Q: A tryptophan stands out on one helix of the binding site. The target is a guanylate cyclase domain-containing protein, possibly just one domain of it, and the binder is a 63-residue minibinder.

Target: MKYEQRIVAFIDILGFKALLNETTDKKGNDDEKAIDAVVSAYEAIRDIWDLDKKSDYLDTKSSDTKKVSIFSDCLVVSFEINQPSEVFFTLLEIKWLIMRLIARKILCRGAVSLGKFIHTDNYLFGPALVEAYTLESKAAMYPRVILDHTVIEAGAKNRGLDHSFSQEHEYVQSLLELDSDGMYYIDYFFKAQSELDDPEYDFPEYIENLAEIIRKGLMGSSHHSKADIRVKYSWMRERYNKMVDIVTNKSAIQRLKQSGEYDLSEFYSQLKKISPNKYNKALQRTSR

Starting binder: MVRTALDYLATNPGVSPDRVAAYIDTLADELGITPEDVAERFPRLRRAVDYLREHAPEFFERR

Predicted starting complex, target first:
Amino acid sequence: MKYEQRIVAFIDILGFKALLNETTDKKGNDDEKAIDAVVSAYEAIRDIWDLDKKSDYLDTKSSDTKKVSIFSDCLVVSFEINQPSEVFFTLLEIKWLIMRLIARKILCRGAVSLGKFIHTDNYLFGPALVEAYTLESKAAMYPRVILDHTVIEAGAKNRGLDHSFSQEHEYVQSLLELDSDGMYYIDYFFKAQSELDDPEYDFPEYIENLAEIIRKGLMGSSHHSKADIRVKYSWMRERYNKMVDIVTNKSAIQRLKQSGEYDLSEFYSQLKKISPNKYNKALQRTSR
Amino acid sequence: MVRTALDYLATNPGVSPDRVAAYIDTLADELGITPEDVAERFPRLRRAVDYLREHAPEFFERR
Repeated sequence: MKYEQRIVAFIDILGFKALLNETTDKKGNDDEKAIDAVVSAYEAIRDIWDLDKKSDYLDTKSSDTKKVSIFSDCLVVSFEINQPSEVFFTLLEIKWLIMRLIARKILCRGAVSLGKFIHTDNYLFGPALVEAYTLESKAAMYPRVILDHTVIEAGAKNRGLDHSFSQEHEYVQSLLELDSDGMYYIDYFFKAQSELDDPEYDFPEYIENLAEIIRKGLMGSSHHSKADIRVKYSWMRERYNKMVDIVTNKSAIQRLKQSGEYDLSEFYSQLKKISPNKYNKALQRTSR
Repeated sequence: MVRTALDYLATNPGVSPDRVAAYIDTLADELGITPEDVAERFPRLRRAVDYLREHAPEFFERR
């Protein structure tokens, strides 16, 4: 038996222990609503890859090398590196995963690696997985799924047959943002808009949900003993604030007004950045 | 939800008949049209529809 050369994503649900602690009350009784919420999250993840076989379009699965394993708070997705177009589609599917979790106020962290791996329905192992989980635990640092340029280059090299290397590279890059540490991550701030069911009209609610997650996270980690948690929400705040700069641009708001989209124009005109410290007296001065 | 996937398929349909069929079907359902009408409504997706007709004609006959 020999290893395959695969792209491997390892994704960890953040705060999973706390999520499970809410599924029983202090007397040990089941909290059915909390259990249903966990089940809903699992079903949403599984639906991305049709793991329950609810769809039946065509019988061409023999060429698909993708494998997905979900257990407790971990997800592993892999496919053979030489499968054309699959870097683009799998990164896009992970973006959908991140967004479905965010809709449920759940954050995740992860990493994508490439190399030797065996992935079957019954077991999975190899150096690529060790690398992916090591990157997730030691390099990701924030609620993001990271990869370096080698994954992007593998995607461009194993391109869709009708694309050039350059075209495929551009499609893969379009899903990502480059972070200050030189790692790429799958963007779920501004670039999430295109993946919503109704991108223009659903984005305001998505933005408000992100803001709620960030504000609650910053408020709940204000004590110095929680600095490692606060750093994660501060990272999110910075990306959220950059998105606010984009969507509140004067030209963007003017185009909405000119097209008669007055409710959207009003939302973005009033949209504010998340400040670093709401309880700082200098930041709480009255604006009489 | 499938807009970014459809943009990719507009210039590169030859990835998998199952994937092309799934996203064309999703678009058709959202718009209340038949999959056969997608190429007329969205000329940029003609290559993807033609790909399905060539490699998975049964997709159009299942109705």

How do they meet?

A: That tryptophan, W96, lines a helical face with F88, F89 and L92, near a loop running from R159 to H163. The binder lays its first two helices and their connecting loop across this surface. All structures and outcomes here come from computation, not from experiment.

Q: What does the binder mutation N12F do?

A: It is strongly disfavored by the calculation. In the binder's connecting loop, N12 hydrogen-bonds to the target's S85 and D162 backbone. With phenylalanine, no reliable binding arrangement emerges, perhaps because a bulky, nonpolar ring suits this polar spot poorly.

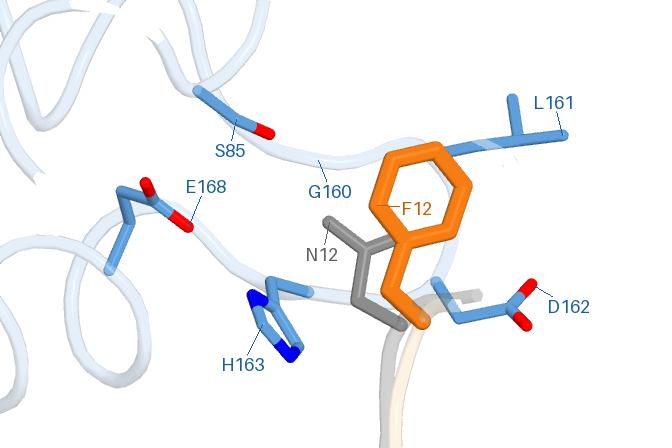
N12F near target S85, D162 and H163, with the old side chain gray, the new one orange and target residues blue. Throughout, dashed lines are the polar contacts of just the one model drawn; the text counts only contacts that most of the models share.

Q: And P13F, next door?

A: It scores far below the template, our best design so far. P13 only grazes target D162. F13 makes a backbone hydrogen bond there, but binder T4 and D7 lose theirs to target S194 and Y171. Proline's rigidity may help position the neighboring helix.

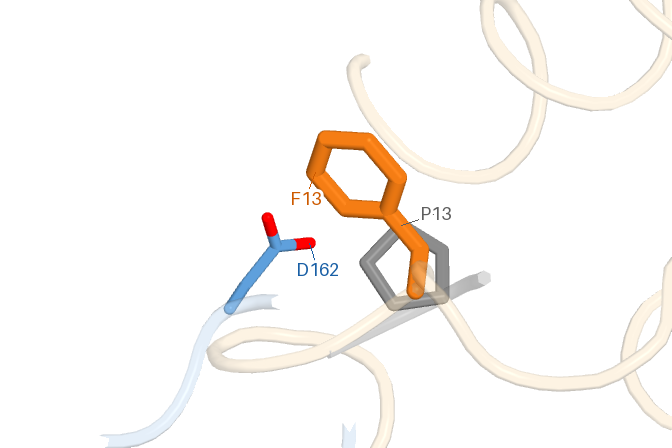
P13F beside target D162.

Q: What about T11S, in the first helix?

A: It comes out behind in the prediction. Serine keeps threonine's hydrogen bonds to target H163 and Y171, so local contacts don't explain the loss. Farther away, some packing on target W96 and L58 disappears.

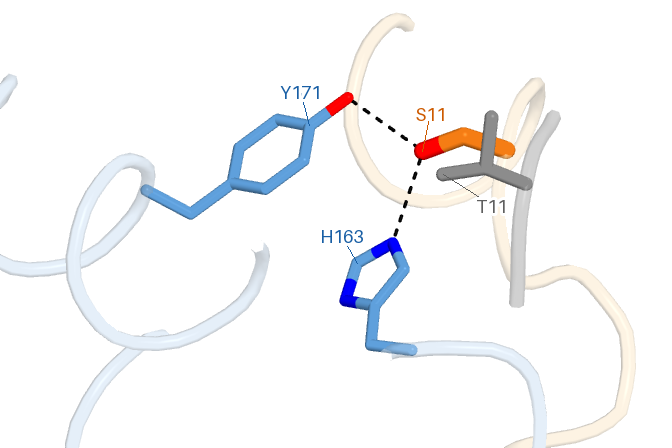
T11S with target H163 and Y171.

Q: How does N12S fare?

A: It is a predicted gain and becomes the template. Serine gives up asparagine's bond to target S85, keeps the one to the D162 backbone and adds one to the L161 backbone. Binder Y8 also gains a bond to the backbone of target G160. A small polar side chain seems to let the loops fit together better.

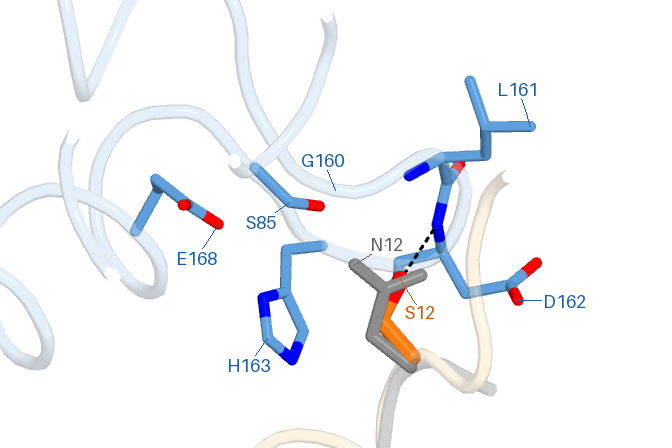
N12S among target S85, G160, L161, D162 and H163.

Q: What happens with G14R in that binder loop?

A: It is predicted to boost binding, so it joins S12 in the template. Glycine hardly reaches the target, whereas arginine lies against L161 and forms a salt bridge with D162, plausibly helped by having both a long hydrocarbon stem and a positive tip. Elsewhere, binder R3 pairs with target E200 and A5 meets W96, although L9 leaves F89 and S12 no longer rests on G160.

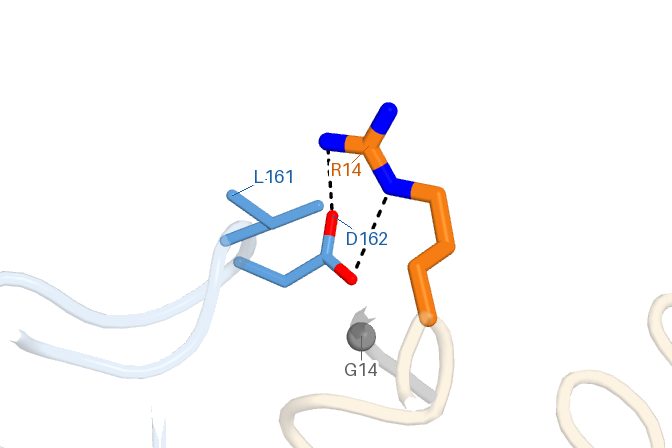
G14R with target L161 and D162.

Q: And S16D?

A: The prediction is essentially unchanged, and S16 stays. This loop serine has no lasting target contact. Aspartate hydrogen-bonds to target S62 but sits near the similarly negative D64, and the effects may cancel.

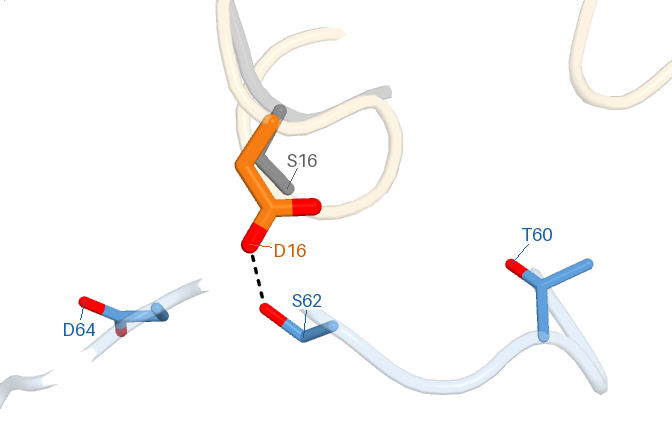
S16D near target T60, S62 and D64.

Q: What does R19L do in the second helix?

A: It is predicted to diminish binding. R19 forms salt bridges with target E86 and E93 and leans on F89, despite the positive K66 nearby. Leucine keeps only the F89 contact, and other contacts shift around it. Hydrophobic packing apparently cannot replace the charge pairing.

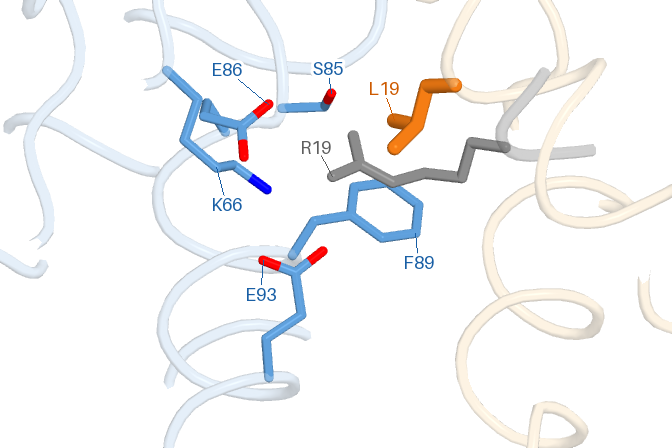
R19L among target K66, E86, F89 and E93.

Q: How about H55N?

A: It scores level with the template, which is retained. Neither side chain at this fourth-helix position holds a steady contact with the target.

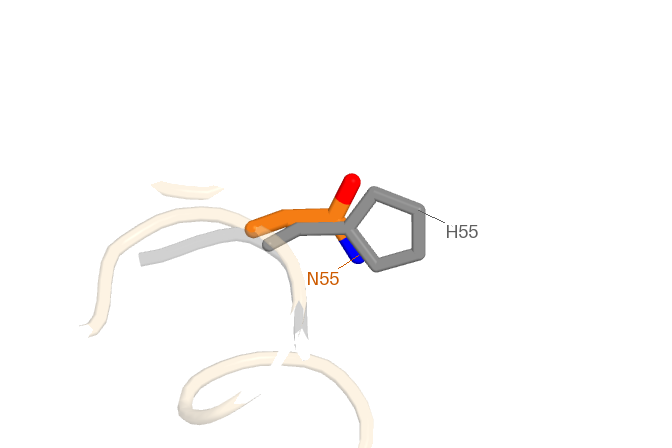
H55N, with no target residue close enough to be drawn.

Q: D18R reverses a charge in the second helix. With what result?

A: The calculation has no real preference, so D18 remains. Aspartate contacts target L58 and hydrogen-bonds to T60. Arginine still touches L58 and bonds to its backbone instead, which looks like an even trade.

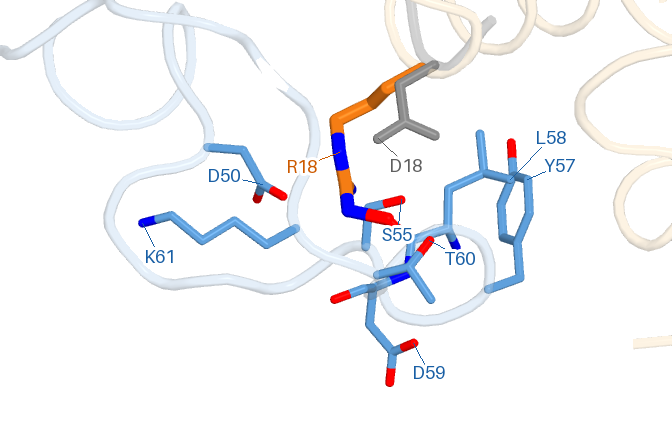
D18R beside target Y57, L58 and T60.

Q: And A22G, a turn along?

A: It makes little predicted difference and is not adopted. Alanine rests on target Y57, while glycine only brushes it, suggesting that this contact contributes little.

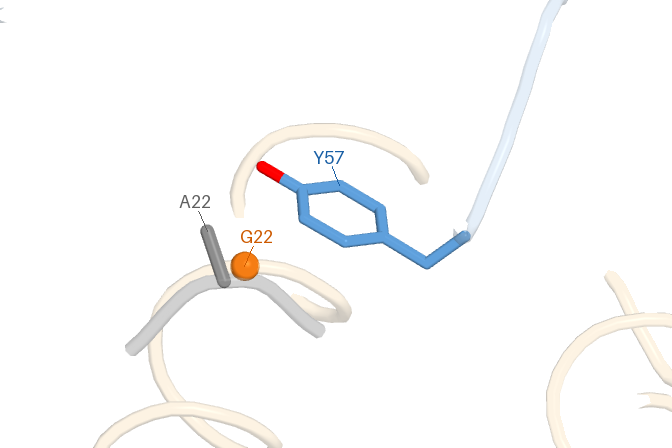
A22G beside target Y57.

Q: What of P17L, where that helix begins?

A: The prediction barely moves, and proline stays. P17 has no consistent target partner, and leucine just skims L58. Binder V15 and R62 pick up contacts without evident benefit.

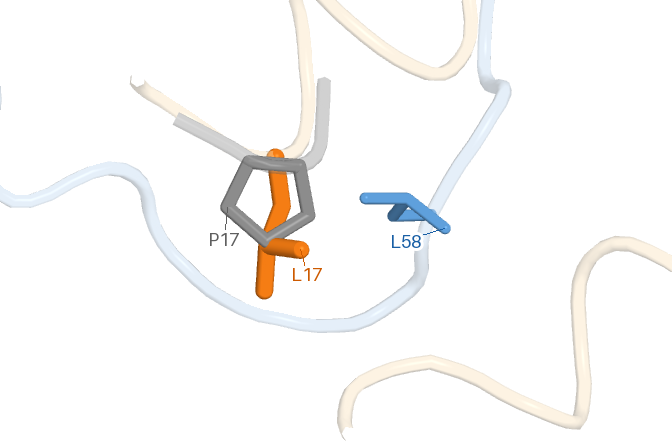
P17L near target L58.

Q: How does R19E compare?

A: It is a large predicted loss. Arginine's salt bridges are no longer possible, and the model cannot place this candidate with confidence. Glutamate would face the target's E86 and E93, so repulsion probably explains why it fares worse than neutral leucine.

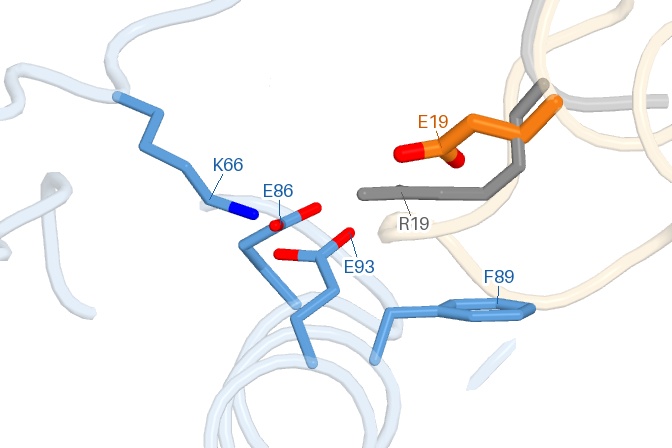
R19E, laid onto the earlier design's pose, with target K66, E86, F89 and E93.

Q: What about E30A in the second helix?

A: It comes out about even, leaving the template as it is. E30 lies near the like-charged target D197, and alanine makes no steady contact. Any repulsion relieved is presumably weak.

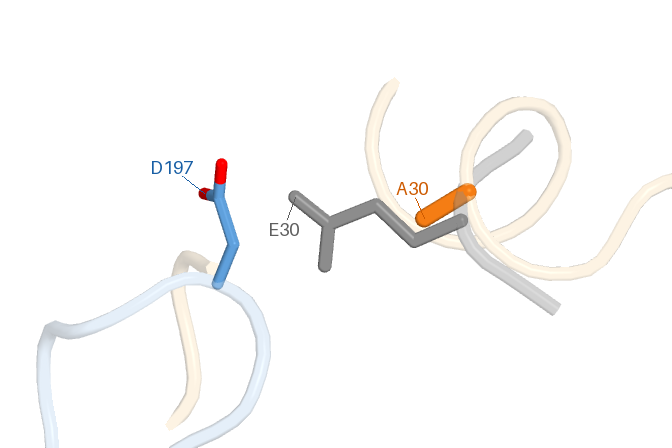
E30A near target D197.

Q: And T4G, in the first helix?

A: It is neither favored nor disfavored, and T4 is kept. Threonine nestles against target F88 and L92 and hydrogen-bonds to S194 and E195. Glycine has only a backbone bond to E195, and binder R3 loses its partners too. The contacts don't explain why this costs so little.

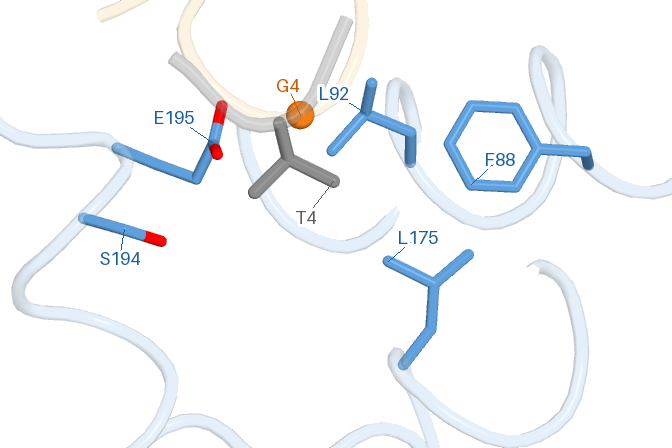
T4G among target F88, L92, S194 and E195.

Q: What does T11W do?

A: It scores below the template. Threonine's hydrogen bonds to target H163 and Y171 vanish, and tryptophan merely grazes D162 and H163. Since serine keeps those bonds and also falls behind, threonine's shape may matter along with its hydroxyl.

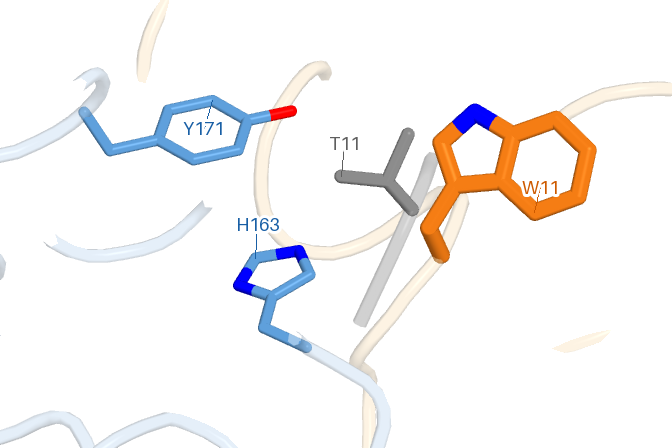
T11W with target H163 and Y171.

Q: And R3L, early in the first helix?

A: Predicted binding is much the same, so R3 stays. Leucine preserves arginine's packing on target P199 but drops the salt bridge with E200, which therefore seems dispensable.

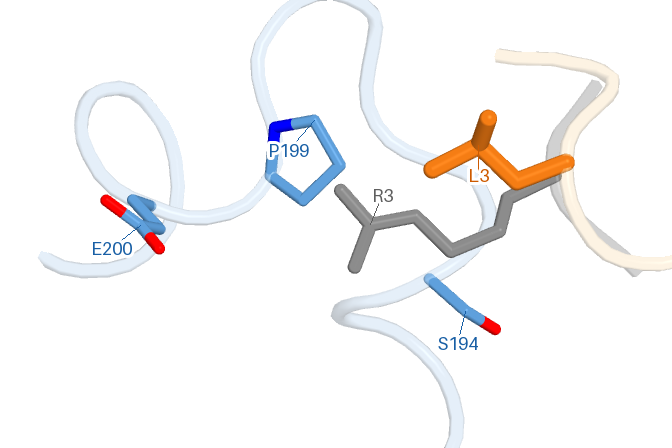
R3L near target P199 and E200.

Q: Which design is best overall?

A: The one carrying N12S and G14R, which scores far above the start and has a confidently predicted interface.

Its sequence: MVRTALDYLATSPRVSPDRVAAYIDTLADELGITPEDVAERFPRLRRAVDYLREHAPEFFERR

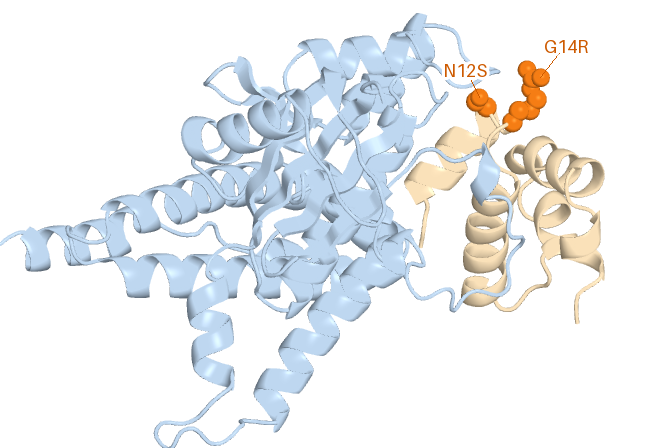
The final complex, with the target pale blue, the binder pale orange and the side chains changed by N12S and G14R as orange spheres.

Q: So what does this target want from a binder?

A: The predictions favor a close fit to the target's G160 to H163 loop: a small polar serine at binder position 12 to bond with its backbone, proline at 13, and arginine at 14 to pair with D162. They also favor threonine at 11, facing H163 and Y171, and arginine at 19, bridging E86 and E93. Binder Y8 and Y23 cover the target's aromatic face around F89 in the model, though neither is varied here.

Binder positions 3, 4, 16, 17, 18, 22, 30 and 55 tolerate the mutations tried, without predicted gain. The calculations argue against bulky aromatics at 11, 12 and 13, trimming 11 to serine, and removing or, especially, reversing the positive charge at 19.